# Redesigning a nanobody against a cyanobacterial TfoX/Sxy protein

The target is a TfoX/Sxy family protein from Cyanobacteriota: MDPEKVRFRDEMVRCLNQVAPVTARGMFGGYGLYCEGVMFALIAYNTLYFKVDDGNRQDYIDAGMGPFVYEGKGKPIQMSYYQLPETVLNEVPLLAEWVEKSHAAGRRAKQGKKGKRQKAKGRKQIQD

The starting binder is a 112-residue nanobody: EVQLVESGGGLVQAGGSLRLSCVASGIDVSKATLAWYRQPPGNERDWVATITRRWRFSADSVKGRFTVSRDNAKNTLYLQMNSLEPEDTATYYCWDVKHNIWGQGTLVTVSS

Predicted structure:
């Protein structure tokens, strides 16, 4: 048991509960963070990352933040989770907005599983 | 263009109440993340309360005394301030988080 990991988890969950009902679930190497059954964030290496898609990626790029990356077999694997800026974490109304956007990205990712086959057909047509 | 206009400030005795208004144009208040901040004399701006599409929250220092709300038909954000204390003396601002737009502020002075 790593007390620093637990303290960081607890502090992040406390901060996030100021703006949304958030629970943590253990994951390999860290924690997944959920609101209303949707994973919108994760903690890895005592760092907080939020779910990103095309709907919110520019916010992170503008803030100079990058994706969570871990070593896969022979290659780094970039996840669709970006480090949350501390300026956002420390400003409650801004945190509320960014949580909502990441929750929306998480909801879209769940719906994207159903549409995956349709997108592959569209991509084949575009290749022509 | 987004504009926010605060009103309702003034002089009030300790223990009294005020309701501040923030009339919005260029945004739909029912869908926006909007916040109240205050700037006490000689101090930095502090967060007071936030309302989102789904939830509302307030700072611990005002919890139980201040309530943020909105009237969607009037496109207006409110701050109901009860049990006012001299420490609540400040200029109060509303903020549209998405567009980073602030109102001009309204002064609240709480006398003992």
């Amino acid at each position: 048991m790593d007390p620093e990991k637990v303290r960081f988890r607890d502090e992040m969950v406390r901060c996030l509960n100021q703006v949304a009902p958030v629970t943590a679930r253990g994951m390999f190497g860290g924690y997944g963070l959920y609101c209303e059954g949707v994973m919108f964030a994760l903690i890895a290496y005592n760092t907080l990352y939020f779910k990103v898609d095309d709907g919110n990626r520019q916010d992170y790029i503008d803030a100079g933040m990058g994706p969570f990356v871990y070593e896969g077999k022979g290659k780094p694997i970039q996840m669709s989770y970006y480090q949350l800026p501390e300026t956002v974490l420390n400003e409650v109304p801004l945190l509320a907005e960014w949580v909502e956007k990441s929750h929306a990205a998480g909801r879209r990712a769940k719906q994207g599983k159903k549409g995956k086959r349709q997108k592959a057909k569209g991509r084949k047509q575009i290749q022509d | 263009e987004v504009q926010l206009v605060e009103s309702g400030g003034g002089l009030v005795q300790a223990g009294g109440s005020l309701r501040l208004s923030c009339v919005a144009s260029g945004i739909d208040v029912s869908k926006a993340t909007l916040a109240w901040y205050r700037q006490p004399p000689g101090n930095e701006r502090d967060w007071v309360a936030t309302i989102t599409r789904r939830w509302r929250f307030s700072a611990d220092s005002v919890k139980g005394r201040f309530t943020v709300s909105r009237d969607n038909a009037k496109n207006t954000l409110y701050l109901q301030m009860n049990s006012l204390e001299p420490e609540d003396t400040a200029t109060y601002y509303c903020w549209d988080v998405k567009h980073n737009i602030w109102g001009q502020g309204t002064l609240v002075t709480v006398s003992s």

The site combines a helical stretch of the target, beginning around Pro93, with neighboring patches at Gln18 to Pro21 and at Cys35 and Glu36. Exposed hydrophobic side chains lie among glutamates, and the nanobody meets them with all three CDRs and framework residues Tyr37 and Trp47. Numbering is sequential along each chain and follows no antibody scheme.

All structures and binding effects here are computed; none was measured. Each round is compared with the parent, meaning the best design up to that point.

## Round 1: T33K

Binder Thr33, in CDR1, hydrogen-bonds to target Glu97. Putting lysine there is predicted to be deleterious, and the variant has no reliable docked pose. Although lysine complements the glutamate's charge, it is probably too long to replace a short-range hydroxyl contact.

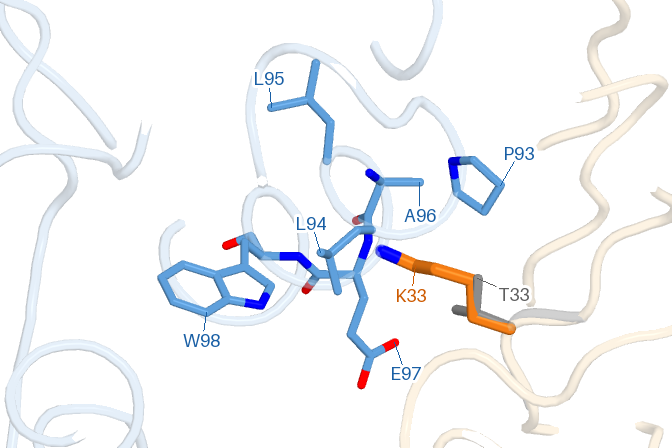
T33K laid onto the parent's pose near target Pro93 to Trp98, with the old side chain gray, the new one orange and target residues blue. Only one of the repeated predictions is pictured each time, with dashes for its possible hydrogen bonds; some don't hold up in repeat predictions, and the text doesn't count them.

## Round 2: T50M

In CDR2, binder Thr50 rests against target Pro93. Methionine is predicted to be neutral, so the parent stays. The longer side chain also reaches target Val19, Val92 and Ala96, and binder Trp55 picks up target Glu36. There is evidently room here, but the added contact brings no clear computed gain.

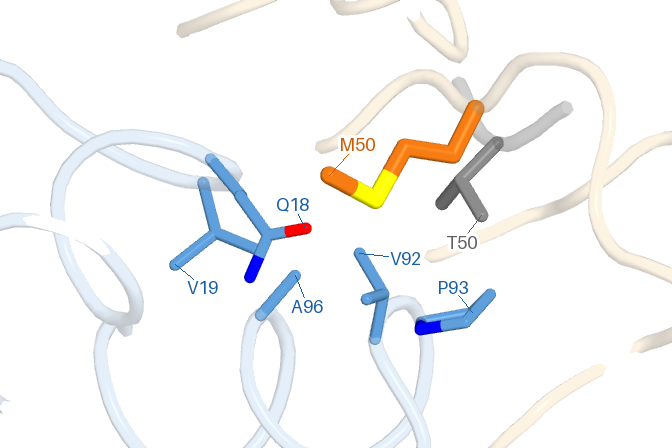
T50M beside target Val19, Val92, Pro93 and Ala96.

## Round 3: R54K

Binder Arg54, in CDR2, forms a salt bridge with target Glu36 while lying close to the like charge of target Arg107. The calculation disfavors lysine and finds no convincing placement for the binder. Since the charge is conserved, arginine's reach or its broad hydrogen-bonding head may be what matters.

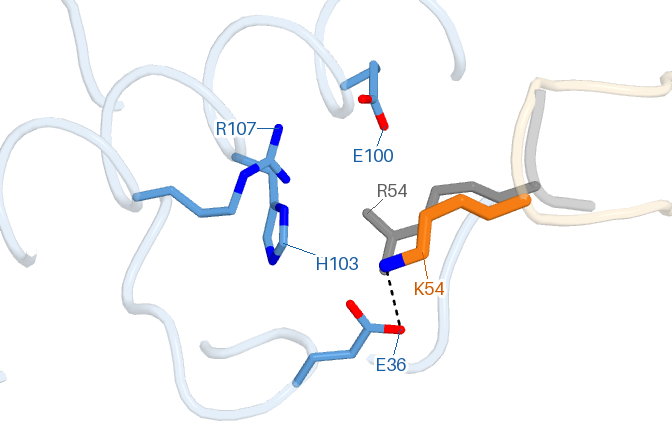
R54K with target Glu36, Glu100, His103 and Arg107.

## Round 4: R54G

Glycine removes the same side chain altogether, taking away both the bridge to target Glu36 and the possible repulsion from Arg107. This variant comes out behind in the prediction, with an uncertain pose. Any relief from repulsion seems too small to repay the lost bridge, and glycine may also loosen the loop.

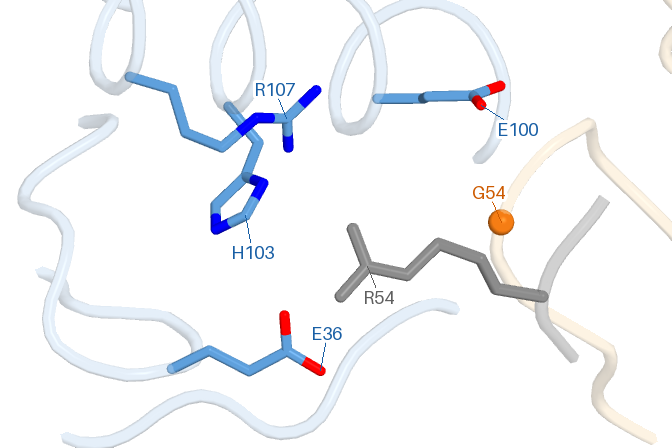
R54G near target Glu36 and Arg107.

## Round 5: R53K

The neighboring binder Arg53 makes no consistent contact with the target. Lysine here is predicted to strengthen binding, and the variant becomes the parent.

Lys53 only grazes target Glu100, but binder Thr52 now hydrogen-bonds to that glutamate and Trp55 leans against it. Meanwhile, Trp55 leaves target Pro21 and binder Phe57 leaves Gln18. The benefit may come from CDR2 settling toward Glu100, more than from the lysine itself.

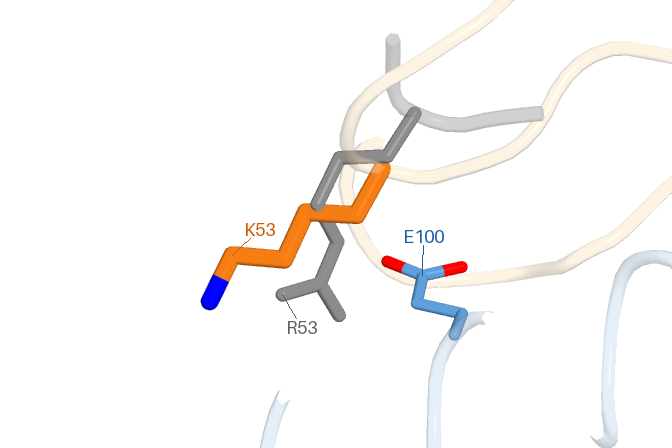
R53K next to target Glu100.

## Round 6: R54K

Lysine is tried at position 54 again, now in a parent whose Arg54 bridges to target Glu36 and also lies against Glu100 and Arg107. The substitution is predicted to be strongly deleterious, and no dependable pose emerges. The heavier penalty would fit an arginine that has become more involved in the interface.

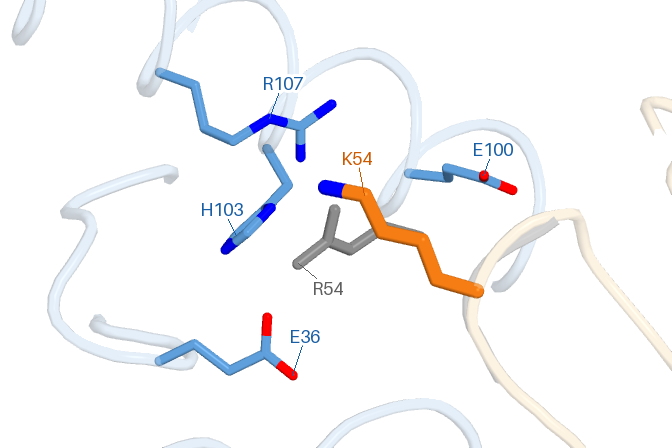
R54K laid onto the parent's pose among target Glu36, Glu100, His103 and Arg107.

## Round 7: W55R

Binder Trp55, in CDR2, contacts target Ala20, Cys35, Glu100 and His103 and hydrogen-bonds to Glu36. Arginine is favored by the calculation and is carried forward.

Arg55 lies along target Ala20 and Pro21 and forms salt bridges with Glu36 and Glu100. It probably suits this spot because, like tryptophan, it offers a long, flat-ended side chain that donates hydrogen bonds, while adding a charge that complements the acids.

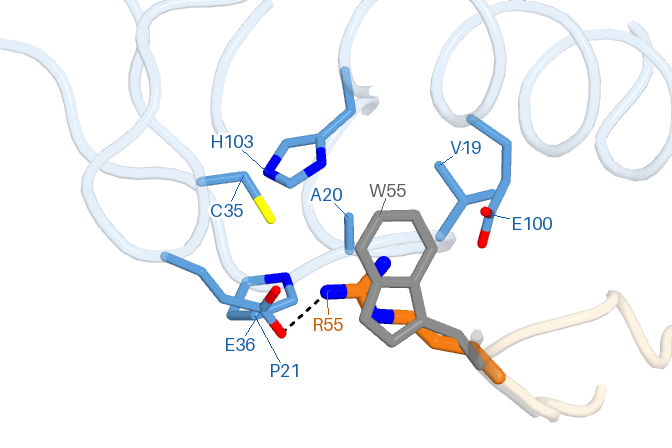
W55R with target Ala20, Pro21, Cys35, Glu36, Glu100 and His103.

## Round 8: R55K

Lysine now replaces binder Arg55, which covers target Ala20 and Pro21 and pairs with Glu36 and Glu100. It comes out far behind in the prediction, without a credible pose. Positive charge alone is apparently insufficient: lysine lacks the planar group that arginine and tryptophan both provide.

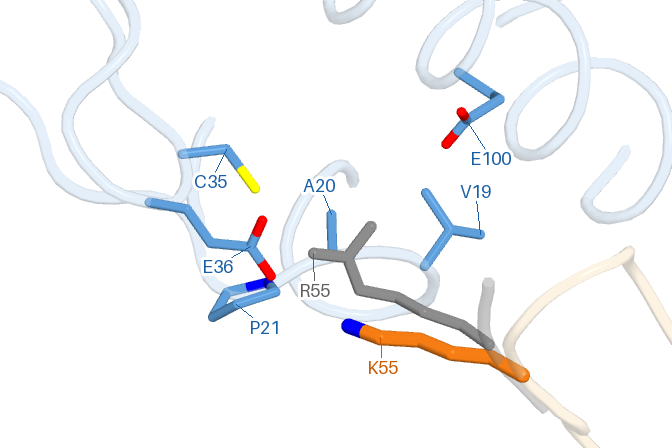
R55K near target Ala20, Pro21, Glu36 and Glu100.

## Round 9: T33V

Binder Thr33 both hydrogen-bonds to and nestles against target Glu97. Valine, which trades the hydroxyl for a methyl, is predicted to weaken binding sharply. The binder can no longer be placed with confidence. With the shape nearly unchanged, the missing hydrogen bond is the likeliest cause.

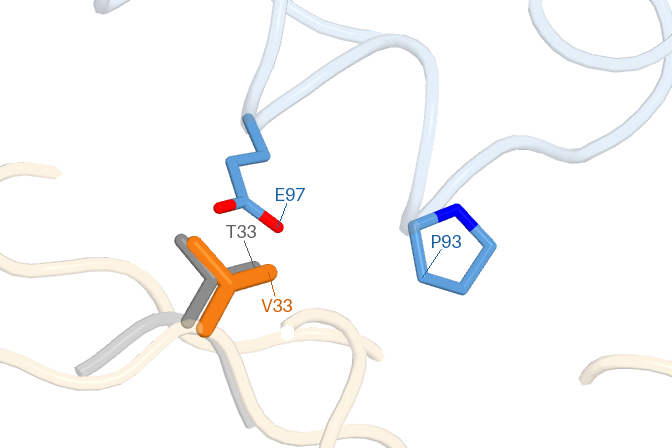
T33V beside target Pro93 and Glu97.

## Round 10: T52R

Binder Thr52, in CDR2, sits against target Glu100 and hydrogen-bonds to it. The calculation strongly disfavors arginine and yields no trustworthy complex. As with lysine at position 33, a long cation may simply not fit where a small residue already touches the glutamate.

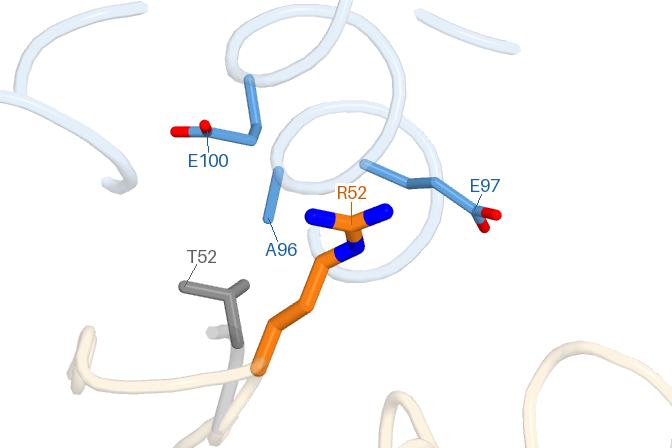
T52R facing target Ala96, Glu97 and Glu100.

## Round 11: T33A

Alanine trims binder Thr33, the partner of target Glu97, to a methyl group. This is predicted to be highly deleterious and leaves the pose unresolved. Longer, similar-sized and smaller replacements have all fallen behind, which points to their shared lack of a well-placed hydroxyl.

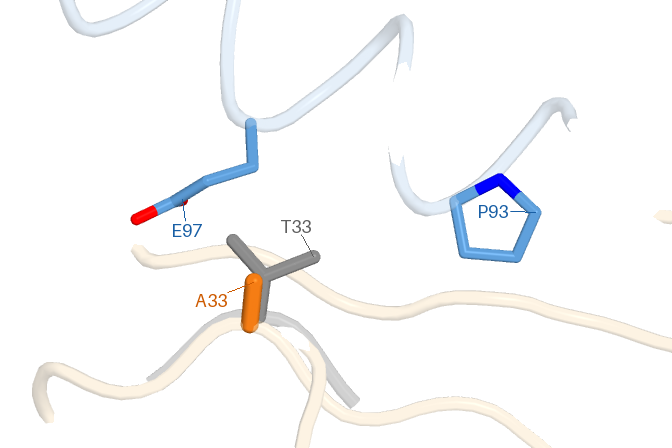
T33A with target Pro93 and Glu97.

## Round 12: R55N

Asparagine puts a short, neutral amide in place of binder Arg55, which spans target Ala20, Pro21, Glu36 and Glu100. Binding is predicted to weaken greatly. Asn55 merely brushes Glu100, with the salt bridges and packing gone. Together with the lysine result, this suggests that the position needs both length and a flat end.

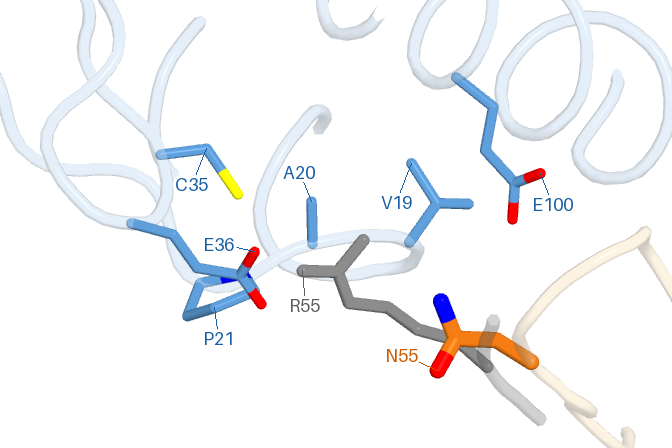
R55N near target Ala20, Pro21, Glu36 and Glu100.

## Round 13: A35I

Binder Ala35, assigned here to CDR1, lies against target Pro93. Isoleucine comes out well behind in the prediction, with no settled binding mode. Binder Tyr37, Trp47, Thr50 and Val97 also gather around this proline in the starting model, so a branched side chain probably overfills the space.

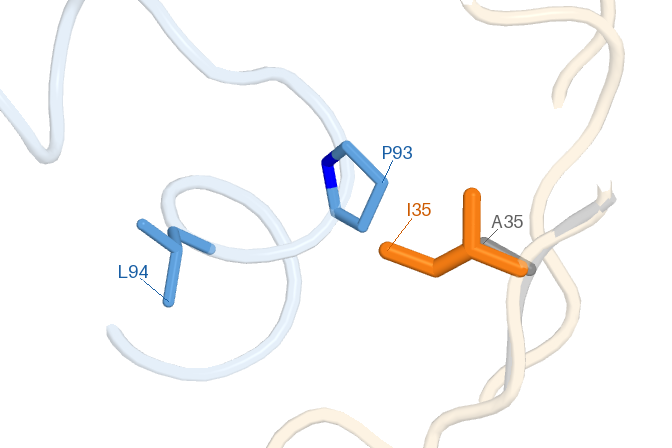
A35I laid onto the parent's pose beside target Pro93 and Leu94.

## Round 14: N100D

Binder Asn100, in CDR3, has no persistent contact with the target. Aspartate is predicted to be neutral, and the parent is kept. Asp100 also stays clear of the target, presumably too far away for its charge to matter.

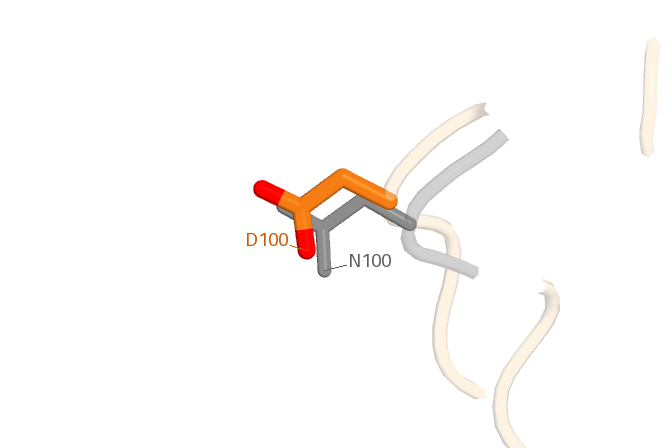
N100D, with no target residue close enough to be drawn.

## Round 15: F57I

Binder Phe57, in CDR2, touches target Val19. Isoleucine is predicted to be beneficial and joins the parent.

Ile57 keeps the Val19 contact. Nearby, the backbone of binder Arg54 gains a hydrogen bond to target Glu100, while Arg55 loses its salt bridge to that residue. A smaller aliphatic side chain may let the loop seat differently, but the contacts do not clearly explain the gain.

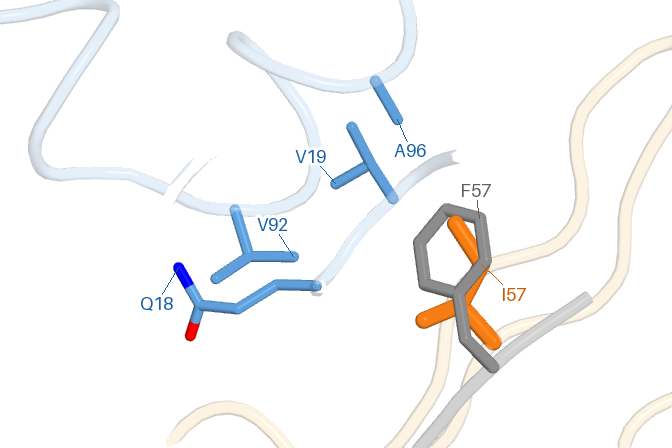
F57I with target Gln18, Val19, Val92 and Ala96.

## Round 16: A32S/R56K/K98T

These substitutions fall at binder Ala32 in CDR1, Arg56 in CDR2 and Lys98 in CDR3, none of which touches the target consistently. The combination comes out ahead in the prediction and is kept.

Thr98 lies against target Glu97 and hydrogen-bonds to it, whereas Ser32 and Lys56 make no lasting contact. Binder Lys53 gains a salt bridge to target Glu100, though close to the like charge of Arg107, and Arg54 reaches Ala20. Binder Thr52 and the Arg54 backbone both let go of Glu100. The new hydroxyl is a plausible contributor, but no substitution was tested alone, so credit cannot be assigned.

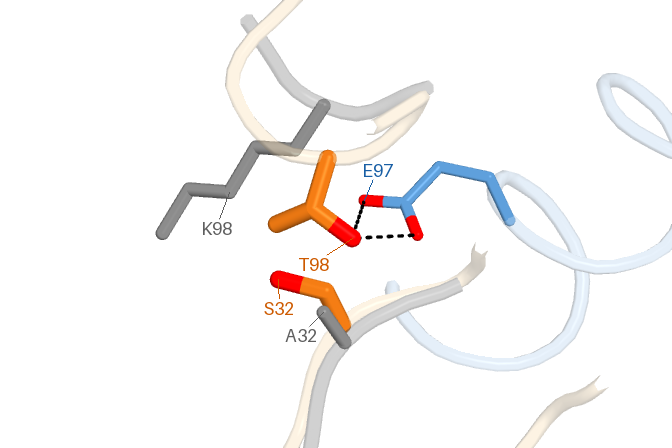
K98T and A32S near target Glu97, with the old binder laid onto the new pose.

## The final design

The best design carries A32S/R53K/W55R/R56K/F57I/K98T: EVQLVESGGGLVQAGGSLRLSCVASGIDVSKSTLAWYRQPPGNERDWVATITKRRKISADSVKGRFTVSRDNAKNTLYLQMNSLEPEDTATYYCWDVTHNIWGQGTLVTVSS

It comes out far ahead of the start in the prediction, with a confidently modelled interface. Binder Arg54 now bridges target Glu36 and Glu100 and hydrogen-bonds to His103. Binder Arg55 has given up its salt bridges, instead lying on target Val19 and Ala20 and hydrogen-bonding to the backbone of Asn17.

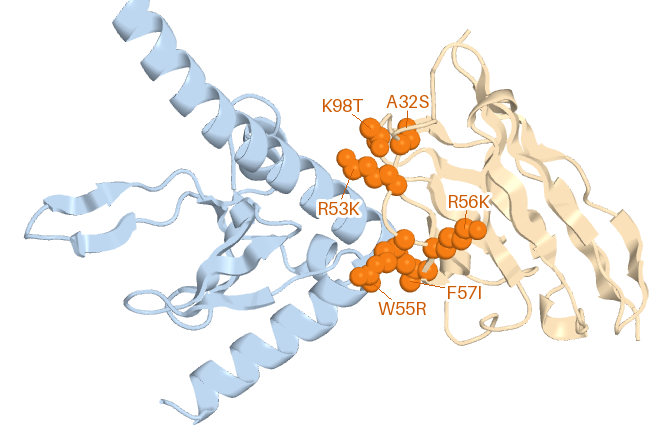
The final complex, with the target pale blue, the binder pale orange and side chains that differ from the start as orange spheres.

## What this target wants

Around target Val92, Pro93 and Leu94, the predictions favor a close hydrophobic fit, supplied by binder Ala35, Tyr37, Trp47, Thr50, Trp95 and Val97, with Tyr37 also hydrogen-bonding to Glu91. Of these, only positions 35 and 50 were varied: 35 appears to need a small residue, while 50 tolerates methionine. Against target Val19, isoleucine is preferred to phenylalanine at binder position 57.

At target Glu97, the calculation favors a short hydroxyl side chain, above all binder Thr33, joined in the final model by Thr98. Toward target Glu36 and Glu100 it favors a basic CDR2, with lysine at 53 and arginine at 54 and 55. Arg55 may matter as much for its shape and hydrogen bonding as for its charge.

The predictions argue against losing the hydroxyl at binder position 33, adding bulk at 35, or placing long cations at 33 or 52 just because a glutamate is near. They also disfavor shortening the arginines at 54 and 55, even to lysine.